User: The target is a bacterial PilZ domain-containing protein.

Target sequence: MSIVPRISHGILSLTIETKEDLYKSFMPFVVNSGLFIPTSRPYRLGDEVFVLVTLMDEPDKIPVTGKVIWITPKAAQGGRVPGIGIQLSGEDTALVRKIENILAGALNSNRRTYTL

Starting minibinder: PSPKEIRAYLKKKALRIIEEAMKRLKAKVKEAEEEGDKEEAEFLKEFLQLFKDLHKIARKPMSIGAGRRLVKGLKKAFIHLFGDTEEVRKFLN

Predicted starting complex, target first:
């Protein structure tokens, strides 16, 4: 008996092992910032999610919440990584500051200054 | 109620849901393995690990907003995993 539908809502995990992965996942242009989460699971724009983030050298997973604002569908050959982009809630400011510190410390990136 | 009492309530609620989900998932993993359904077993193990991680998180201090969202997400996940039955609704209340 199949007792577990495929999860399409609720809770996800995101593992970020490198600064490059963090840079690629971080969406600073989104209001309250966003995170891209690779997944082949189906989502709809507006879905609310709870995400456990494993951030590089951090010993503890970081809980975040957000709303789906972006969907990259399953890729054709040579296509993009499928997944969702979420807009973080205004309550995740400590995580956002941590991410910005990690990314700024790594590169002084070729991204805009003064516009973050 | 006070903010401290609200946080305590949310923590207790979250831990109760997480612990029951882990118990049920362990049993369902065992059943799937005994039936030789490797895909189902690995799917359930992914969820079991997620709830183990959530258990660790829920034991730590959280804001009221984060706690409410966690409980909401846990209820949704529980219903999706175990069904929208009267028994589940009573447990989640």
């Amino acid at each position: 008996m199949s007792i577990v539908p495929r999860i399409s809502h609720g809770i996800l995990s995101l593992t970020i092992e490198t600064k490059e992965d963090l840079y690629k996942s971080f969406m600073p242009f989104v209001v309250n910032s966003g995170l891209f989460i690779p997944t082949s699971r189906p989502y709809r724009l507006g879905d609310e999610v709870f995400v456990l983030v494993t951030l590089m050298d951090e010993p503890d997973k970081i809980p975040v919440t957000g709303k789906v604002i972006w969907i990259t569908p399953k890729a054709a050959q040579g296509g993009r990584v499928p997944g969702i982009g979420i807009q973080l809630s205004g309550e995740d400011t400590a995580l956002v500051r941590k991410i910005e510190n990690i990314l700024a410390g790594a590169l002084n990136s070729n991204r805009r200054t003064y516009t973050l | 109620p006070s903010p401290k009492e609200i946080r305590a309530y949310l923590k207790k609620k979250a831990l109760r849901i997480i612990e029951e989900a882990m118990k049920r998932l362990k049993a369902k993993v065992k059943e799937a393995e005994e039936e030789g359904d490797k895909e189902e077993a690995e799917f359930l193990k992914e969820f079991l690990q997620l709830f183990k991680d959530l258990h660790k998180i829920a034991r730590k201090p959280m804001s009221i907003g984060a706690g409410r969202r966690l409980v909401k997400g846990l209820k949704k996940a529980f219903i999706h995993l175990f069904g929208d039955t009267e028994e589940v609704r009573k447990f989640l209340n």

Advisor: All structures and binding effects here are computed estimates, untested by experiment.

User: Suppose someone changes binder phenylalanine 47 to glutamine, replacing a ring that rests on target Ile7. Is that an upgrade?

Advisor: Yes, a large predicted upgrade, and this candidate becomes the parent for further substitutions. The binder shifts, and Gln47 meets target Gly10 and Ile11, hydrogen bonding to the Ile11 backbone. Its amide probably anchors this loop as a ring cannot.

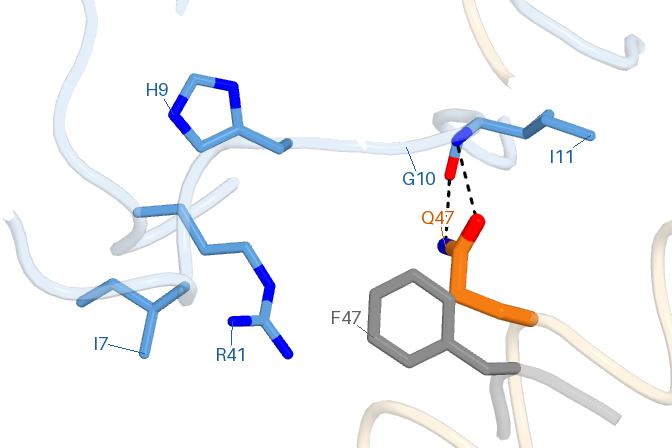
Phenylalanine 47 to glutamine near target Ile7, Gly10 and Ile11, with the old side chain gray, the new orange and target residues blue. The close-ups each come from a single predicted structure, whose polar contacts are dashed; some don't hold up in repeat predictions, and the text doesn't count them.

User: The parent's Phe51 touches target Ile11. Does phenylalanine 51 to methionine outperform it?

Advisor: No, predicted performance is on par. Methionine keeps that contact, suggesting either hydrophobic side chain serves.

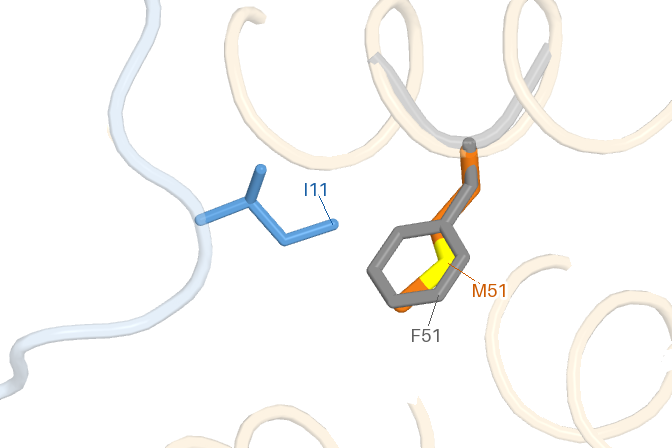
Phenylalanine 51 to methionine, with target Ile11.

User: Determine whether binding rises after isoleucine 57 to glutamine plus glycine 73 to isoleucine. Ile57 contacts target Lys61; Gly73 grazes target Phe50 and Thr65.

Advisor: No, modeled binding stays flat. Gln57 hydrogen bonds to the target's Lys61 backbone, and Ile73 meets target Phe50, Pro63 and Val64. Binder Leu54 and Leu74 lose Phe50, perhaps canceling those gains.

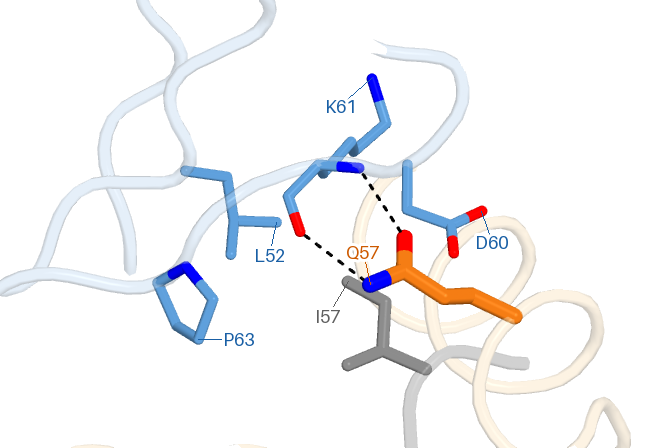
Isoleucine 57 to glutamine, with target Asp60 and Lys61.

User: Should I expect a boost from glutamine 47 to valine plus glycine 73 to methionine? Gln47 holds the target's Ile11 backbone, while Gly73 skims target Phe50.

Advisor: No, expect a steep decline. Val47 touches target Ile7, and Met73 reaches target Gly10 and Glu48 through Phe50. Losing the backbone hydrogen bond is a plausible cause, though methionine may contribute.

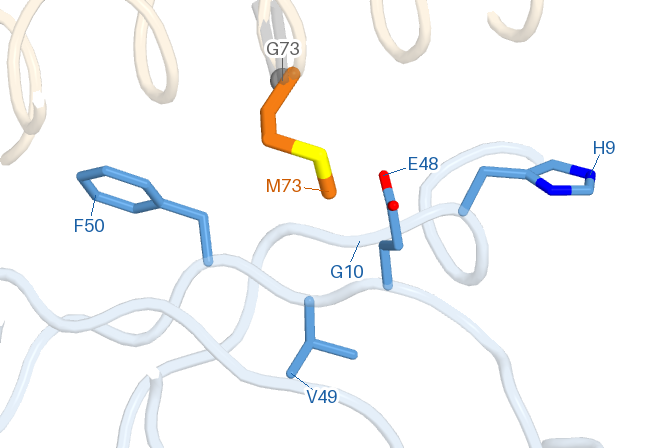
Glycine 73 to methionine near target Glu48 and Phe50, with the old binder overlaid on the new pose.

User: Binder Glu39 has no steady partner. Would glutamate 39 to asparagine be an upgrade?

Advisor: No, the prediction is a wash. Asn39 only brushes target Ile3, probably too lightly to matter.

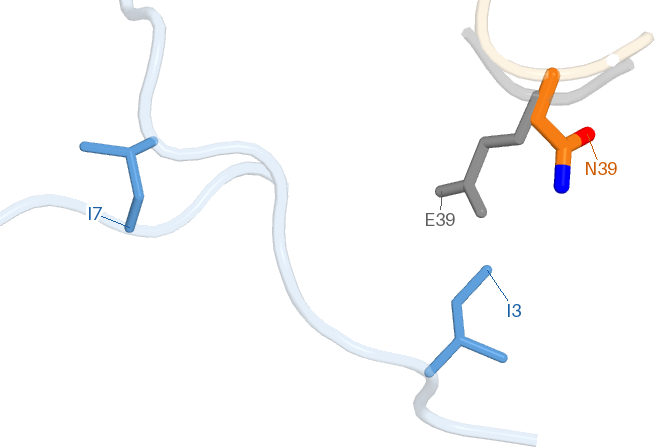
Glutamate 39 to asparagine, with target Ile3 and Ile7.

User: Binder Leu74 lies against target Phe50. Is it fair to say leucine 74 to isoleucine beats the parent?

Advisor: No, they are predicted to be level. The similarly sized isoleucine retains that contact, which likely explains the tie.

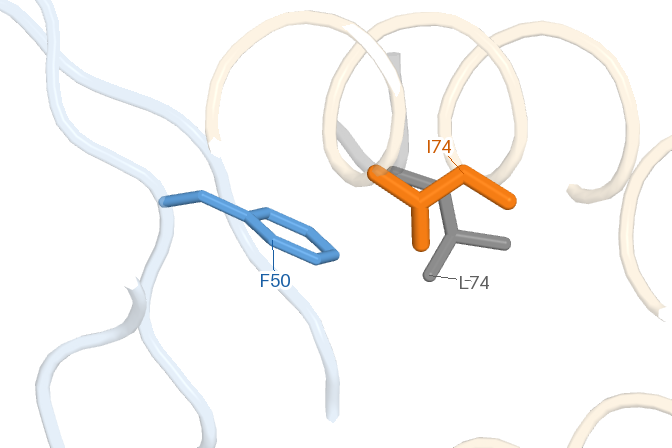
Leucine 74 to isoleucine, with target Phe50.

User: Does binding rise after lysine 28 to glutamate plus leucine 54 to phenylalanine? Lys28 has no stable contact; Leu54 touches target Phe50 and Leu52.

Advisor: No, computed binding falls. Glu28 remains unengaged, while Phe54 adds target Ile11 and Pro63. Binder Gln47 loses its packing against Ile11, so the ring may crowd that loop, but the charge reversal could also matter.

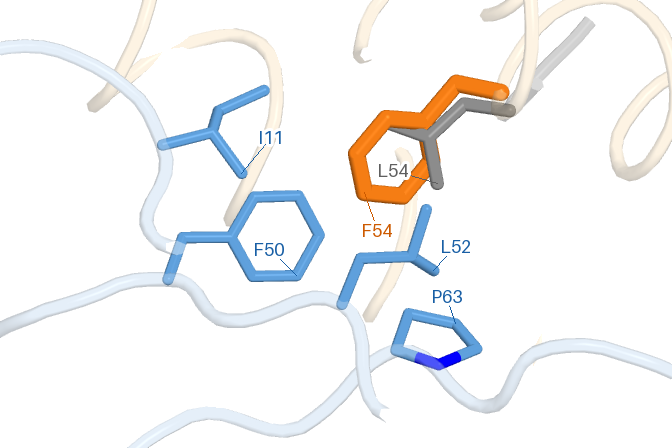
Leucine 54 to phenylalanine, with target Ile11, Phe50, Leu52 and Pro63.

User: Should glutamate 40 to tyrosine plus phenylalanine 43 to tyrosine boost binding? Glu40 lacks a steady partner, and Phe43 leans on target Arg41.

Advisor: No, expect no change. Tyr40 contacts target Arg6 and Ile7, and Tyr43 adds a hydrogen bond to the target's Gly10 backbone. The contacts don't explain why nothing is gained.

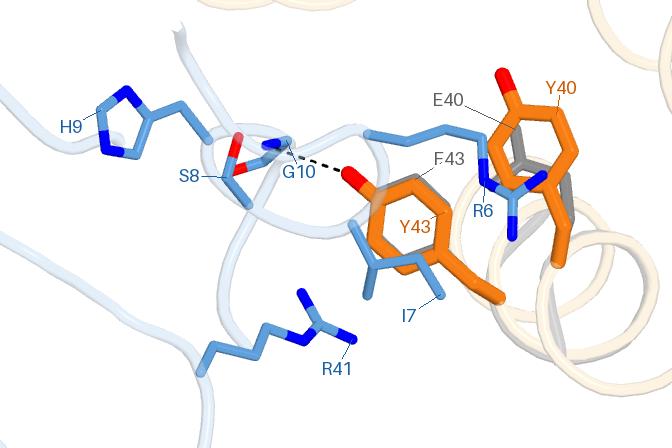
Glutamate 40 and phenylalanine 43 to tyrosine, with target Arg6, Ile7, Gly10 and Arg41.

User: Suppose a candidate has lysine 76 to leucine and alanine 77 to tyrosine. Lys76 forms a salt bridge with target Glu48, and Ala77 touches target Ile11. An upgrade?

Advisor: No, a large predicted downgrade. Leu76 touches Glu48 without the bridge, while Tyr77 hydrogen bonds to the target backbone at Glu48 and Phe50. Binder Leu81 loses target Gly10, hinting that tyrosine is too bulky, although neither substitution is isolated.

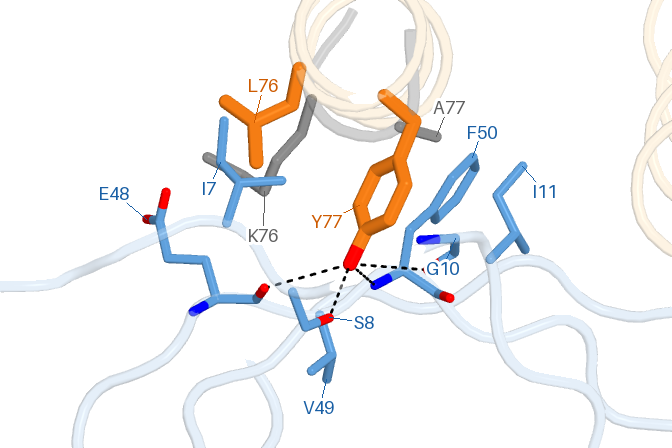
Lysine 76 to leucine and alanine 77 to tyrosine, with target Ile11, Glu48 and Phe50.

User: Does phenylalanine 43 to aspartate with lysine 76 to arginine outperform the parent? The old residues contact target Arg41 and Glu48, respectively.

Advisor: No, modeled performance is comparable. Asp43 pairs with Arg41, but Arg76 hardly reaches Glu48, apparently trading one salt bridge for another.

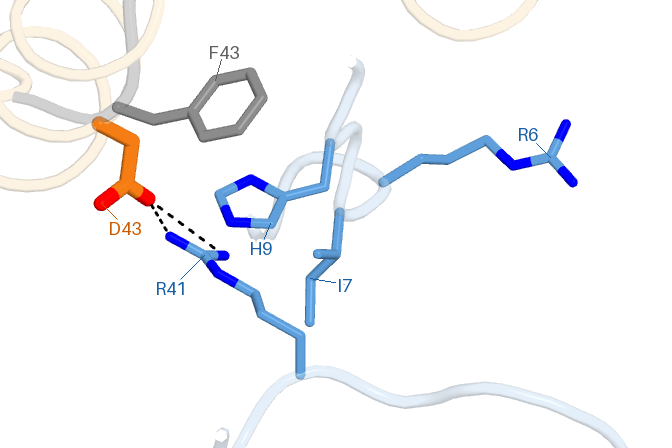
Phenylalanine 43 to aspartate, with target Arg41.

User: Starting from those same contacts, determine whether binding rises after phenylalanine 43 to asparagine plus lysine 76 to isoleucine.

Advisor: Yes, predicted binding rises, and both substitutions join the parent. Asn43 touches target Ile7 and hydrogen bonds to target Arg41 and the Ser8 backbone. Ile76 lies across target Glu48, Val49 and Thr65. An amide plausibly suits the loop's polar groups, and a branched hydrocarbon the strand surface, but this candidate cannot divide the credit.

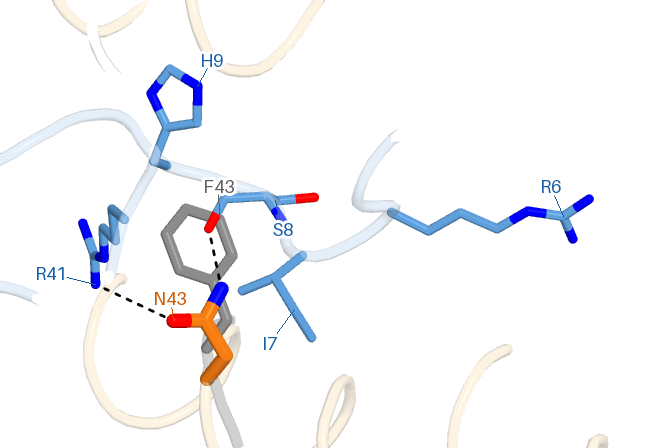
Phenylalanine 43 to asparagine, with target Ile7, Ser8 and Arg41.

User: Should I expect a boost from isoleucine 76 to leucine plus leucine 81 to serine? Ile76 covers that strand patch, and Leu81 touches target Ser8, His9 and Gly10.

Advisor: No, expect about the same. Leu76 keeps target Glu48 and Val49, while Ser81 merely skims the loop. Leucine seems an adequate stand-in at 76, and bulk at 81 may be dispensable.

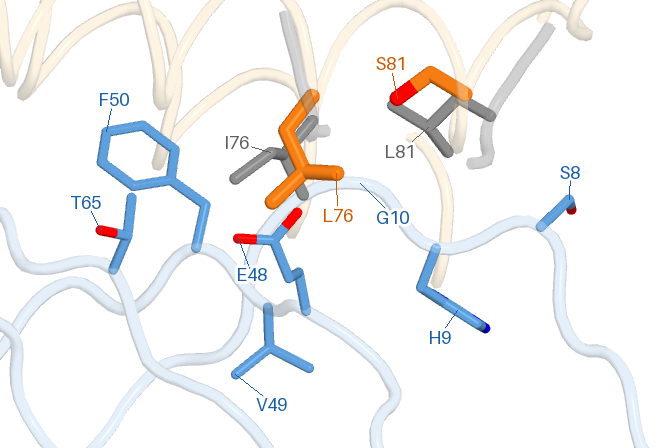
Isoleucine 76 to leucine and leucine 81 to serine, with target Ser8, Gly10, Glu48 and Val49.

User: Would aspartate 53 to serine plus isoleucine 76 to serine be an upgrade? Asp53 forms a salt bridge with target Lys61; Ile76 sits on the target strands.

Advisor: No, a predicted downgrade. Ser53 touches Lys61 without pairing charges, and Ser76 scarcely reaches target Glu48. Either loss could be responsible.

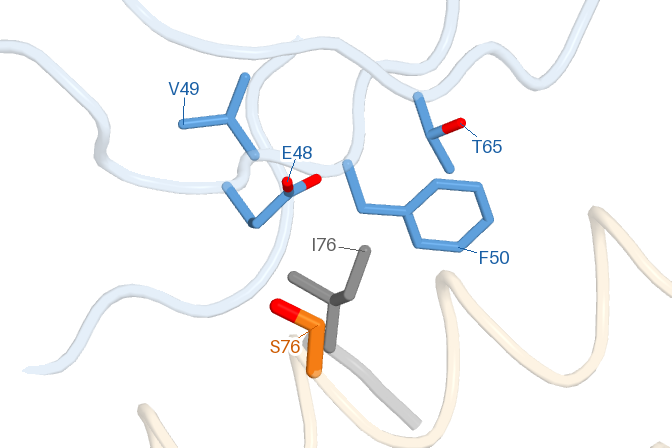
Isoleucine 76 to serine, with target Glu48, Val49 and Thr65.

User: Does glycine 73 to arginine with histidine 80 to glutamate beat the parent? Gly73 lightly contacts target Phe50 and Thr65, and His80 grazes target His9, Gly10 and Glu48.

Advisor: No, it is predicted to underperform badly. Arg73 gains hydrogen bonds and a salt bridge to target Asp92, and Glu80 bonds to the target's Gly10 backbone, while binder Glu39 and Glu40 lose loop contacts. Confining charged groups at the interface may cost more than the new bonds repay.

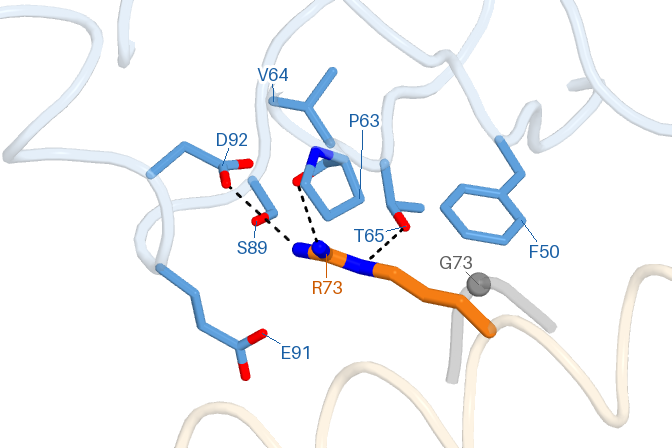
Glycine 73 to arginine, with target Phe50, Pro63, Thr65 and Asp92.

User: Binder Ile76 touches target Glu48, Val49 and Thr65. Does binding rise after isoleucine 76 to lysine alone?

Advisor: No, modeled binding falls. Lysine restores the Glu48 salt bridge but loses Val49 and Thr65. This isolates position 76 and suggests that covering the strands is worth more than the charge pair.

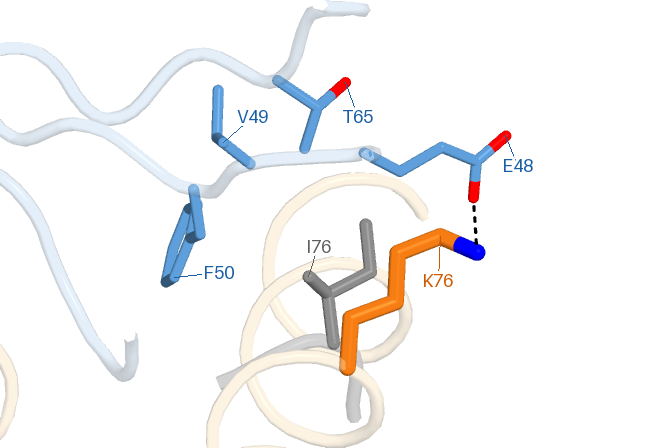
Isoleucine 76 to lysine, with target Glu48, Val49 and Thr65.

User: Should leucine 50 to phenylalanine plus isoleucine 76 to valine boost binding? Leu50 contacts target Ile11, Ser13 and Leu52, and Ile76 its usual strand patch.

Advisor: No, expect a decline. The new ring exchanges target Ser13 for the target's own Phe50, and Val76 falls short of target Thr65. Too much bulk at 50 or too little at 76 could explain it.

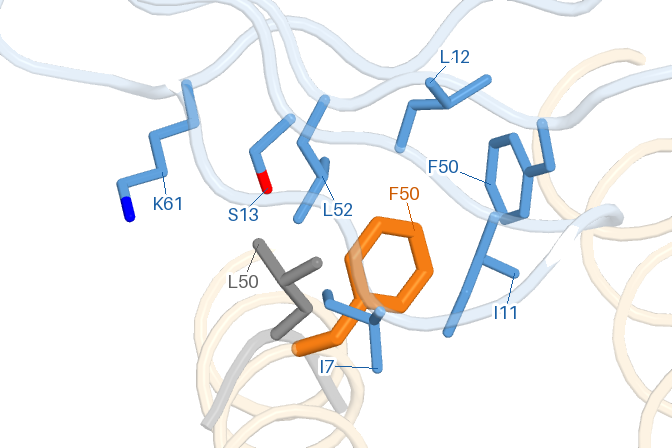
Leucine 50 to phenylalanine, with target Ile11, Ser13, Phe50 and Leu52.

User: Suppose someone combines glycine 65 to proline with arginine 69 to threonine. Gly65 has no steady contact, and Arg69 rests against target Glu91. Is that an upgrade?

Advisor: Yes, a predicted upgrade, and both carry forward. Pro65 meets target Asp92, and Thr69 meets target Val64. Binder Ile57, Arg68 and Lys72 gain contacts with target Pro63, Glu91 and Thr65, respectively. Proline may steady the start of the third helix, and the shorter threonine may let it settle closer, though their effects aren't separated.

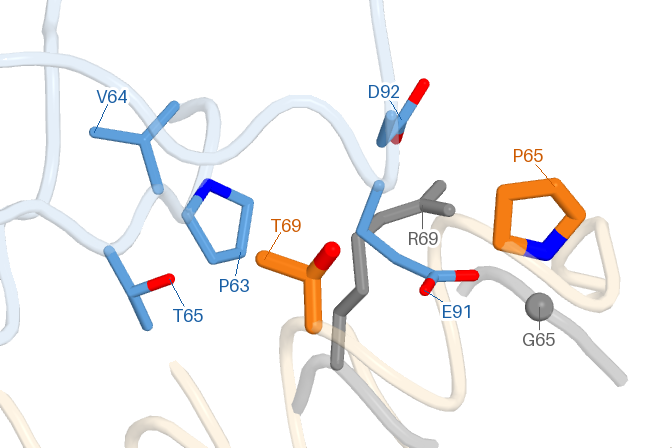
Glycine 65 to proline and arginine 69 to threonine, with target Val64, Glu91 and Asp92.

User: Binder Ile57 now touches target Lys61 and Pro63. Does isoleucine 57 to valine outperform this parent?

Advisor: No, it is predicted to be on par. Valine keeps only Pro63, which apparently suffices.

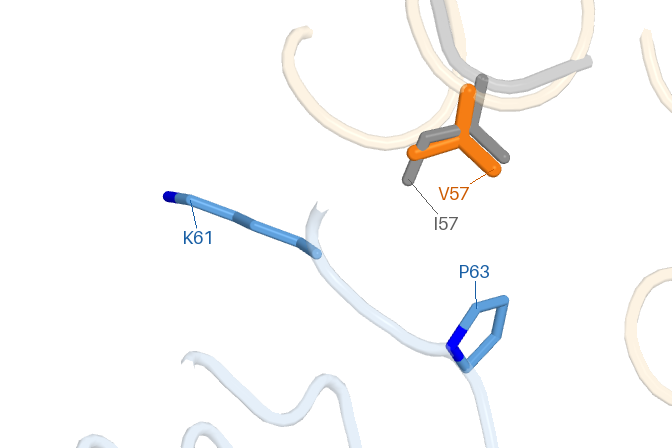
Isoleucine 57 to valine, with target Lys61 and Pro63.

User: Determine whether binding rises after lysine 28 to serine, where the first helix makes no lasting target contact.

Advisor: No, computed binding stays flat, probably because serine is just as uninvolved.

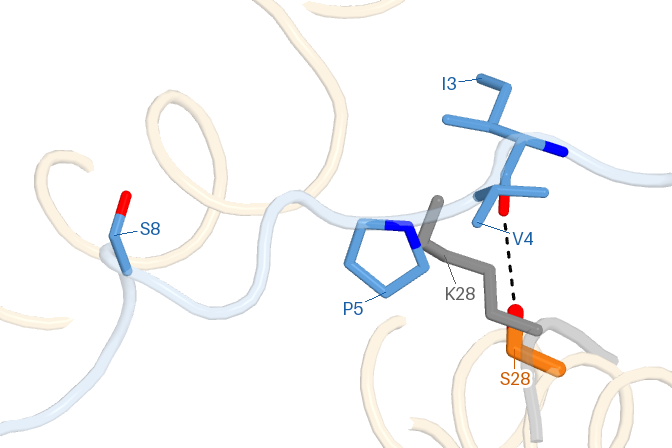
Lysine 28 to serine, with target Ile3, Val4 and Pro5.

User: Which candidate ranks highest overall?

Advisor: The one combining phenylalanine 43 to asparagine, phenylalanine 47 to glutamine, glycine 65 to proline, arginine 69 to threonine and lysine 76 to isoleucine. It is predicted to bind far better than the start, with a confidently modeled interface.

Its sequence: PSPKEIRAYLKKKALRIIEEAMKRLKAKVKEAEEEGDKEEAENLKEQLQLFKDLHKIARKPMSIPAGRTLVKGLKIAFIHLFGDTEEVRKFLN

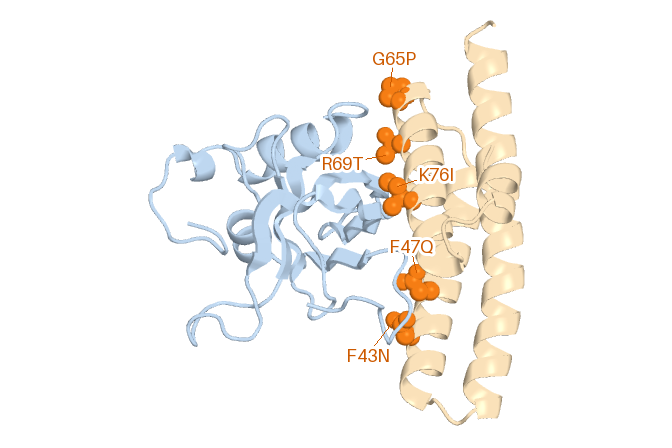
The final complex, with the target pale blue, the binder pale orange and side chains differing from the start as orange spheres.

User: What does this target want from a binder?

Advisor: Along the target loop from Ile7 to Ile11, the predictions favor amides that hydrogen bond to backbone: binder Gln47 most clearly, with Asn43 alongside. Across target Ile11, Phe50, Leu52 and Pro63, they favor hydrophobic side chains at binder positions 50, 51, 54, 57 and 74, flanked by binder Asp53 and Lys60 pairing with target Lys61 and Asp60. On the third helix, they favor an isoleucine-sized hydrophobe at 76, plus Pro65 and Thr69 together.

They disfavor lysine at 76. Less certainly, because these come in pairs, they argue against valine at 47, phenylalanine at 50 or 54, serine or valine at 76, methionine or arginine at 73, and tyrosine at 77. Larger side chains often add contacts here without improving predicted binding.